Target, an archaeal RelE/ParE family toxin: MVIVEFDSIFEKKITRIKDSSLKDKLKKQIKKIVDNPKIGKPMKHERKNTREIYIRPFRLSYAFIELEDVLVFLDFYHKDKQ

Starting antibody Fv: VH: QVQLQQSGADLVRPGASVKLSCTASGFTVSRYAMHWVKQRPEQGLEWIGRILTRKGDIKYAPKFQDKATLTADTSSNTAYLQLSSLTSEDTAVYYCGRGLLFDSWGQGTTLTVSS VL: DIVMTQSQKLMSTSVGDRVSITCKASQIVGNVVAWYQQKPGQSPKPLIYLASRRHTGVPDRFTGSGSGTDFTLTINNVQSDDLADYFCLQQYSYPYTFGAGTKLELK

Folding the sequences together gives this model.
């Protein structure tokens, strides 16, 4: 059972989502990540130990810290604003 | 707002035990690992351990394994650090912290062990 | 235990300077490194987590960098409010271990 922590930037962004369809997709993807933390694409170099998953046209960024069994949701951003 | 309120300063004799508290507001202690840190001027910051109440999982730094006992009470939303067989080496400021991120720290509890 | 070495115990600076505080791990810790600021009589204040991510409310003149074993906290345009002790922390392996700290003071 993983522990979920949220970056404050991420929390602000998701509370401002007005599109209910997008909210539902986001919730489903978060649940998939909770069930399988390594499902997202691993990032390299400066962002090593972080992963991303695509929720078109957005990206969901997170880290999985295996030692603590902790998921940290880091950011939710439009792919053009990377 | 997220806050961690620790118990007040304590003066105790060698050989005794003490139980320090850390009461959370703005979140439930069962959602986060609750960490404890010891600070002395010459030895700096030392991680004591952490408790994950929901998993029933406790980790201690080896140095503190026979000194410290971590517990939590979800009904009072409070984490506890018990220190046993106190010596002058236990004189320190003790902090609690929330989660991997340590995004919230308690104000610290000064413990003085003196004969 | 992983030793986090802050080789600079004391750094003297002037307001407006750029300073870099270093932290070296005795073995690879990936990017699971954090930085804290502490002023006398206060709790540590979180600055950086995961080597380079700023906590909410931390000015952007504070930047973290590094991976593996070598980590740096850079303070651009130092302000008098930045005079404090700075500590690194690794959370890659138990027990978590802090660096001994670097005190930043005015020249």

The site covered strand residues Ile3 to Phe6, Ile65, Val70, Val72 and Leu74, bordered by helical Glu11, Leu67 and Glu68 and the His45 to Thr50 loop. Numbering is sequential along each chain, and residues without a chain label are the target's. Every structure and outcome came from computer prediction, unconfirmed by experiment.

## Step 1

Heavy-chain K55Q replaced a lysine that contacted Met1 and salt-bridged Asp69, and light-chain Y96I replaced a tyrosine hydrogen-bonded to Glu68. Computed binding went down. Neither new residue held a contact, the pose shifted, and heavy-chain Arg50 lost its Glu68 salt bridge. The lost polar contacts probably mattered.

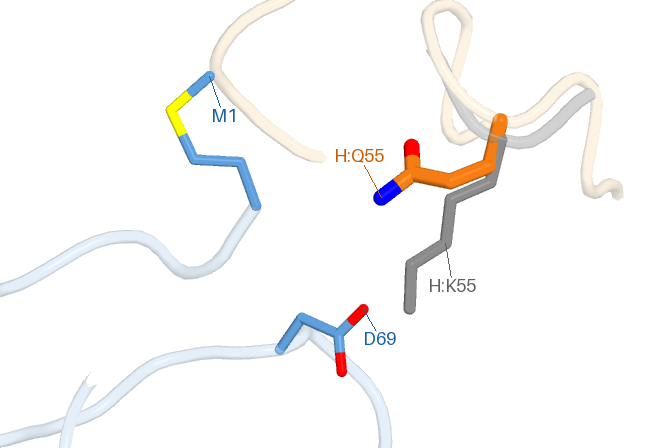
Heavy-chain K55Q with Met1 and Asp69, old binder overlaid on the new pose (old side chain gray, new orange, target blue). In every panel, a dashed line is a polar contact in that particular model; a bond that most other predictions lack is treated as absent in the text.

## Step 2

Heavy-chain L101M changed a residue that rested against Val72 and bonded to Glu5 through its backbone. Light-chain N31G removed a hydrogen-bonding partner of Asn49. The pair was predicted to be neutral and was not kept. Methionine retained only the Val72 contact, but light-chain Gly30 and Ser52 gained bonds to Asn49 and Glu46, perhaps compensating.

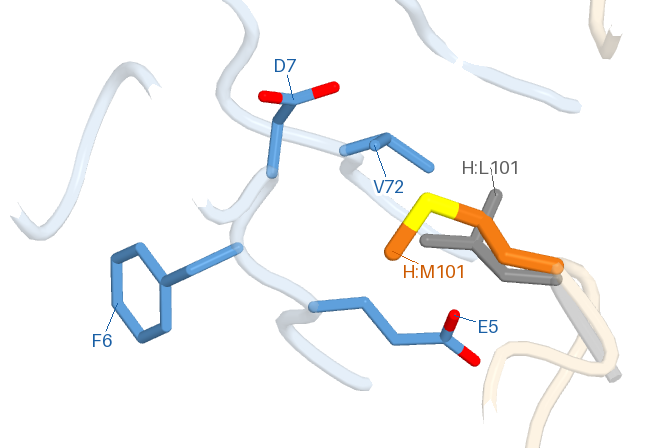
Heavy-chain L101M with Glu5, Phe6, Asp7 and Val72.

## Step 3

Heavy-chain R50A removed the arginine paired with Glu68, while heavy-chain L101I altered the leucine against Val72. The design came out far behind in the prediction. No reliable pose emerged, so the contacts could not explain why.

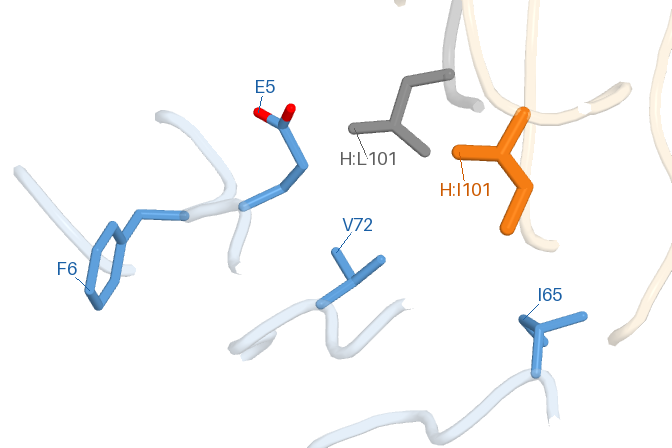
Heavy-chain L101I with Glu5, Phe6, Ile65 and Val72.

## Step 4

Heavy-chain R31Y replaced an arginine grazing Ile3 and Val4, and light-chain Y96W replaced the tyrosine bonded to Glu68. Together they were expected to hurt. Heavy-chain Tyr31 only brushed Val4, and the tryptophan made no lasting contact. As in step 1, the missing hydroxyl may have mattered.

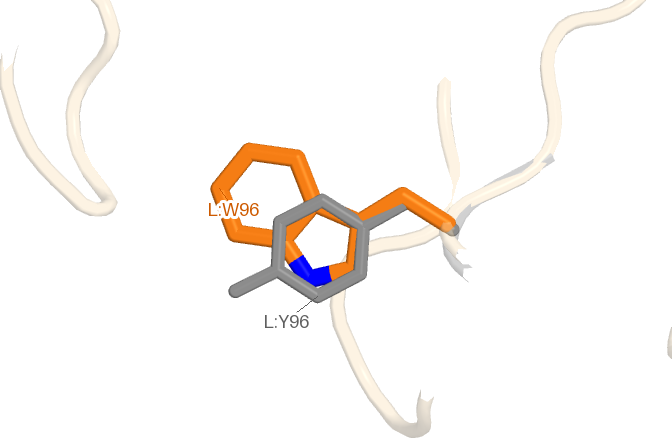
Light-chain Y96W, old binder overlaid on the new pose, with no target residue close enough to draw.

## Step 5

Light-chain L50E and Y92E changed residues in light contact with the target, the leucine at Ala63, Ile65 and Leu74 and the tyrosine at Leu67. Computed binding fell sharply. The pose was too uncertain to read, though carboxylates beside these nonpolar residues would plausibly be costly.

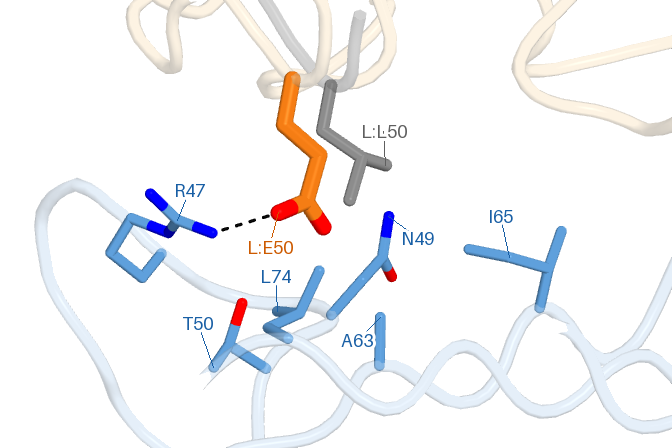
Light-chain L50E with Asn49, Ala63, Ile65, Leu74 and neighbors.

## Step 6

Heavy-chain A33F enlarged an alanine with no stable contact. Heavy-chain L100I changed a leucine that touched Ile65 and bonded to Glu5 through its backbone. The pair was predicted to be beneficial and became the running best.

The phenylalanine reached Ile3, Glu68 and Val70. The isoleucine kept the old contacts and added packing against Glu5, Glu68 and Val70. Better coverage of this partly nonpolar surface probably outweighed losing the Asp69 salt bridge and heavy-chain Leu101's bond to Glu5.

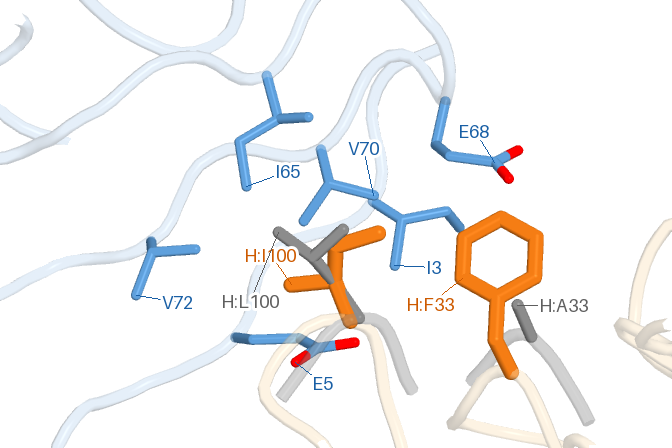
Heavy-chain L100I and A33F with Ile3, Glu5, Ile65, Glu68, Val70 and Val72.

## Step 7

Heavy-chain I100N replaced the isoleucine lying against Ile65 and Val70, and light-chain Y96A removed the ring at Glu68. This was predicted to be strongly deleterious. No dependable pose remained, but an amide and a methyl group presumably covered this surface poorly.

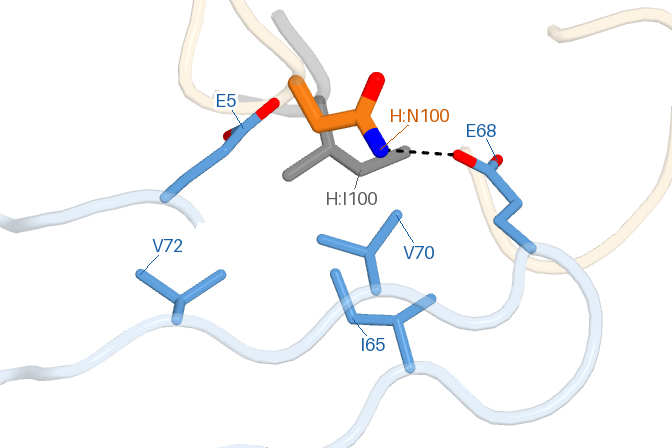
Heavy-chain I100N with Glu5, Ile65, Glu68, Val70 and Val72.

## Step 8

Light-chain N31D and R53N changed residues resting on Asn49 and Leu74, respectively. The design came out ahead in the prediction, and both were carried forward.

The aspartate salt-bridged Lys48, while the new asparagine lay against Arg47 and bonded to the Lys48 backbone. Adding negative charge and removing positive charge likely suited this basic loop. The pose also shifted, letting heavy-chain Phe33 bond to Glu5 and heavy-chain Arg98 to the Phe6 backbone.

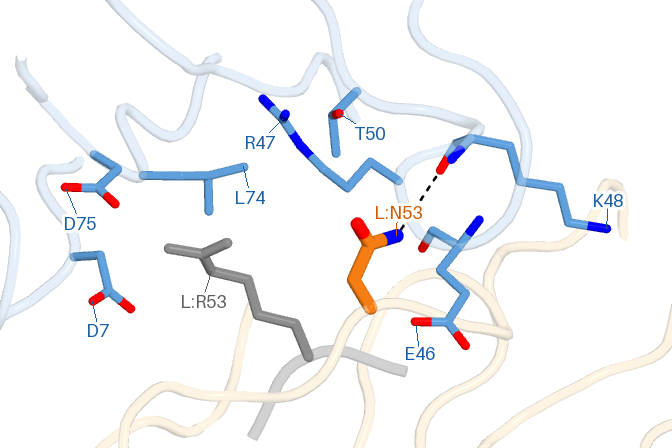
Light-chain R53N with Glu46, Arg47, Lys48, Leu74 and neighbors.

## Step 9

Light-chain N53W replaced the asparagine at Arg47 and Lys48, and light-chain Y92K replaced the tyrosine grazing Leu67. Computed binding dropped. The lysine still only grazed Leu67, while tryptophan lay against Thr50 and Leu74 instead. The lost Lys48 bond, and lost heavy-chain bonds to Glu5 and Phe6, may account for the drop.

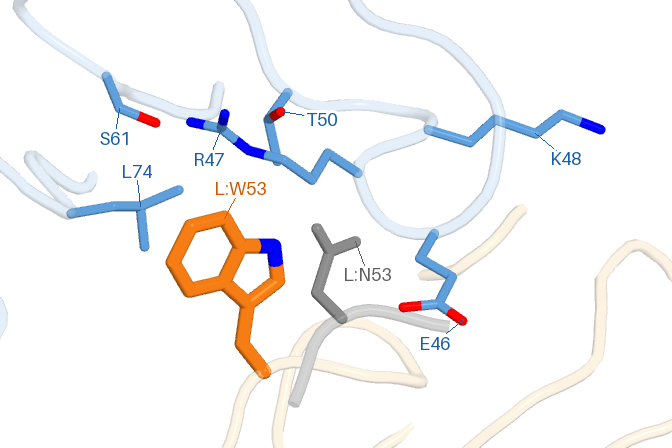
Light-chain N53W with Arg47, Lys48, Thr50, Leu74 and neighbors.

## Step 10

Heavy-chain G99H added a side chain where glycine skimmed Glu5. Light-chain L50V shortened a leucine touching Asn49. The replacements were expected to hurt. Yet histidine contacted Glu5 and bonded to the Phe6 backbone, and valine kept the Asn49 contacts, so the contacts offered no explanation.

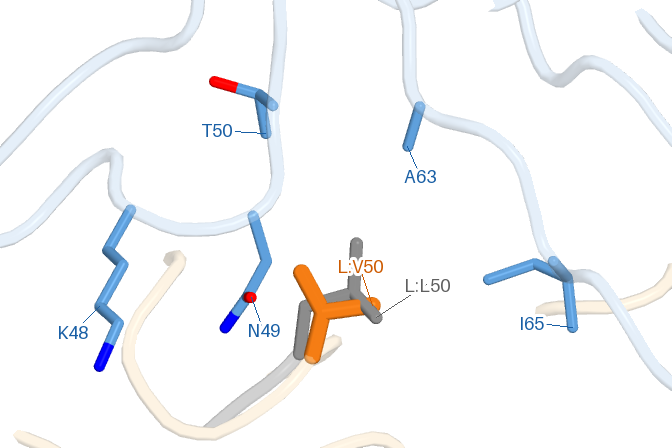
Light-chain L50V with Lys48, Asn49, Thr50, Ala63 and Ile65.

## Step 11

Heavy-chain D103N changed an aspartate that sat near Asp7 and bonded to the Ser8 backbone. Light-chain V32L enlarged a valine brushing Ile65. Computed binding went up, making this the running best.

The asparagine hydrogen-bonded to Asp7, while the leucine merely brushed Leu67. Relief of repulsion between two carboxylates was the likeliest reason, though neither replacement was tried alone. The gain came despite heavy-chain Arg50 losing its Glu68 salt bridge.

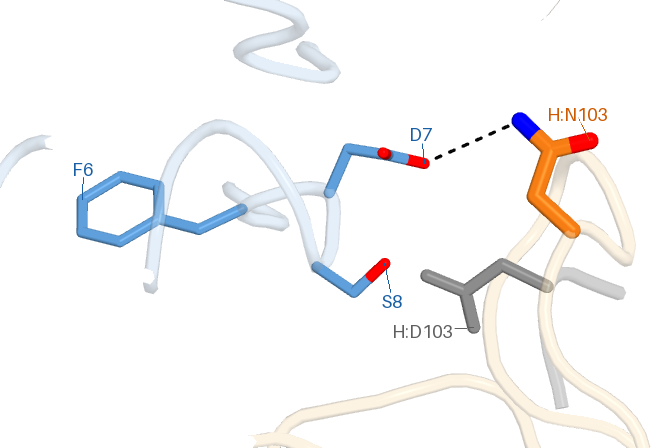
Heavy-chain D103N with Phe6, Asp7 and Ser8.

## Step 12

Heavy-chain I100L and light-chain D31N restored two starting residues. The isoleucine had contacted Glu5, Glu68 and Val70, and the aspartate Lys48 and Asn49. The design fell far behind in the prediction.

In a shifted pose, leucine kept only Val70, and asparagine still touched the loop but without a salt bridge. This suggested that isoleucine's shape, aspartate's charge or both mattered.

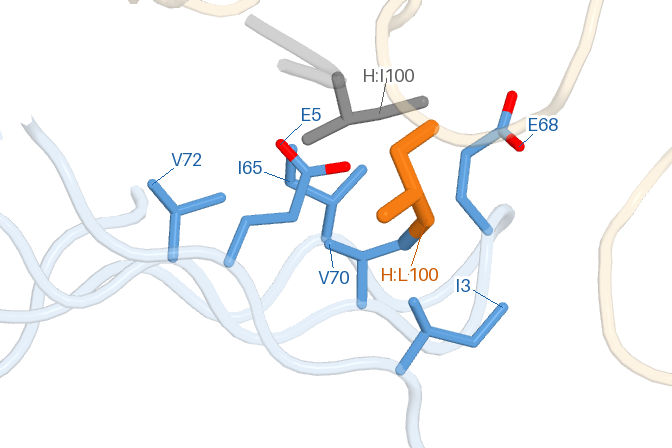
Heavy-chain I100L with Glu5, Glu68, Val70 and neighbors.

## Step 13

Heavy-chain Y32N replaced a tyrosine that lay along Glu5 and Phe6 and bonded to Glu11 and the Phe6 backbone. Heavy-chain L52S replaced a leucine against Ile3. The pair was predicted to be deleterious. Asparagine scarcely reached Glu5 and serine held no contact, so both were probably too small to cover the strand.

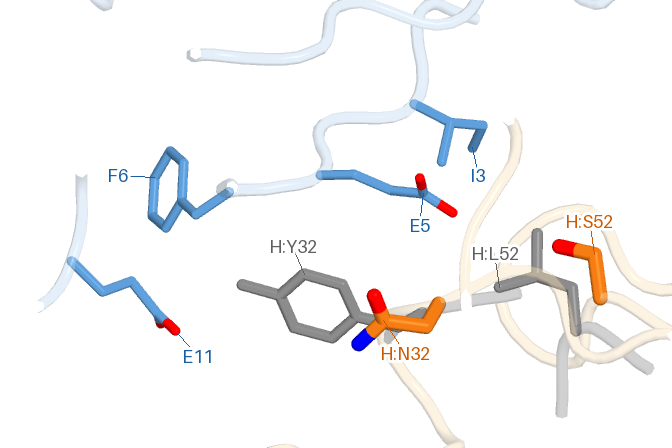
Heavy-chain Y32N and L52S with Ile3, Glu5, Phe6 and Glu11.

## Step 14

Heavy-chain G26N and G99F replaced glycines skimming Glu11 and Glu5, respectively. Computed binding went down steeply. The antibody took a different pose, with the asparagine out of contact and the phenylalanine just reaching Glu68. Together with step 10, this hinted that heavy-chain position 99 tolerated bulk poorly.

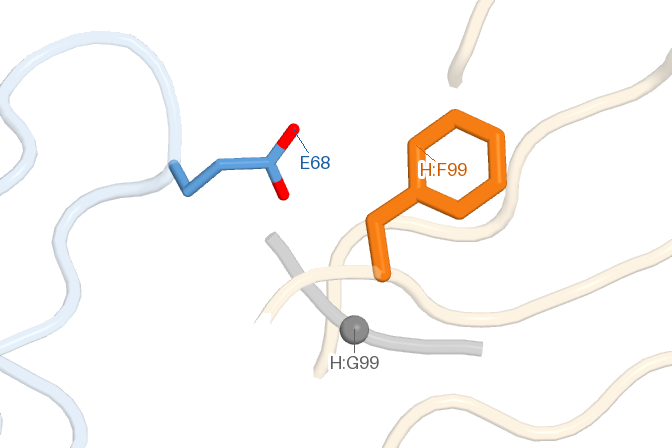
Heavy-chain G99F with Glu68, old binder overlaid on the new pose.

## Step 15

Heavy-chain F33K and I100K replaced two residues that both contacted Val70 and Glu5. They were expected to hurt badly. Both lysines salt-bridged Glu68, but heavy-chain position 33 lost Ile3, Val70 and its bond to Glu5, and light-chain Tyr94 lost its Glu68 bond. Charge pairing apparently could not substitute for nonpolar packing here.

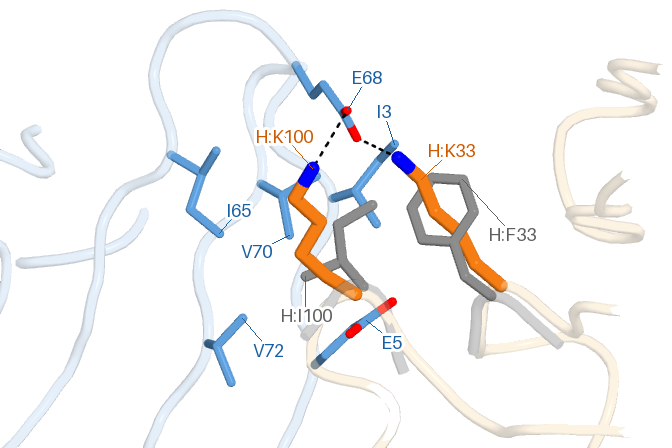
Heavy-chain I100K and F33K with Ile3, Glu5, Glu68, Val70 and neighbors.

## Step 16

Heavy-chain R98P removed an arginine bonded to Glu11 and the Phe6 backbone. Light-chain Y94R replaced a tyrosine that packed and hydrogen-bonded with Glu68. The prediction put this design far behind. Proline held no contact and may have distorted CDR-H3, and the new arginine's Glu68 salt bridge evidently did not compensate.

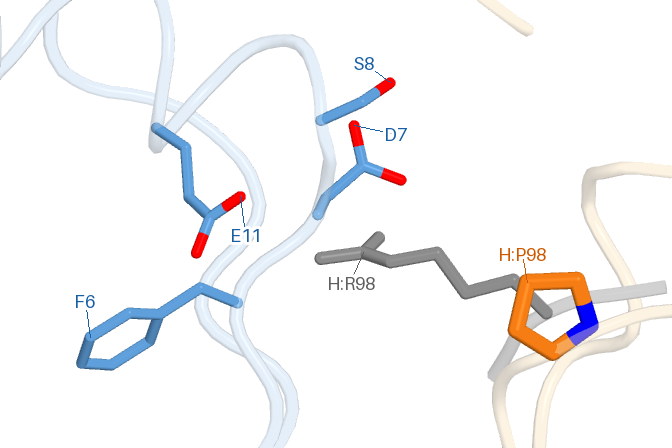
Heavy-chain R98P with Phe6, Asp7, Ser8 and Glu11.

## The final design

The step 11 design was best overall, with a confidently modelled interface and predicted binding far above the start. It carried heavy-chain A33F, L100I and D103N and light-chain N31D, V32L and R53N.

Final sequence: VH: QVQLQQSGADLVRPGASVKLSCTASGFTVSRYFMHWVKQRPEQGLEWIGRILTRKGDIKYAPKFQDKATLTADTSSNTAYLQLSSLTSEDTAVYYCGRGILFNSWGQGTTLTVSS VL: DIVMTQSQKLMSTSVGDRVSITCKASQIVGDLVAWYQQKPGQSPKPLIYLASNRHTGVPDRFTGSGSGTDFTLTINNVQSDDLADYFCLQQYSYPYTFGAGTKLELK

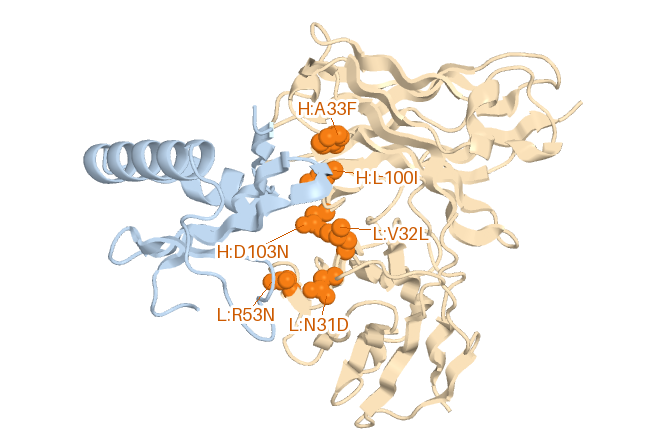
The final complex, target pale blue and binder pale orange, with side chains changed from the start as orange spheres.

Because replacements came in pairs, individual credit remained an inference. The predictions favored nonpolar cover over Ile3 and Val70, from heavy-chain Phe33, Leu52 and Ile100, with heavy-chain Tyr32 and Arg98 bonding to Phe6 and Glu11. They favored a neutral amide at heavy-chain 103 beside Asp7. At the basic loop, they favored an acid at light-chain 31 and a small hydrogen-bonding residue at light-chain 53.

They also favored keeping light-chain Leu50, Tyr94 and Tyr96, although the last had no clear final contact. The changes to avoid, by these predictions, were bulk at heavy-chain 99, polar or charged side chains on the nonpolar patch, and trading packing for extra salt bridges to Glu68.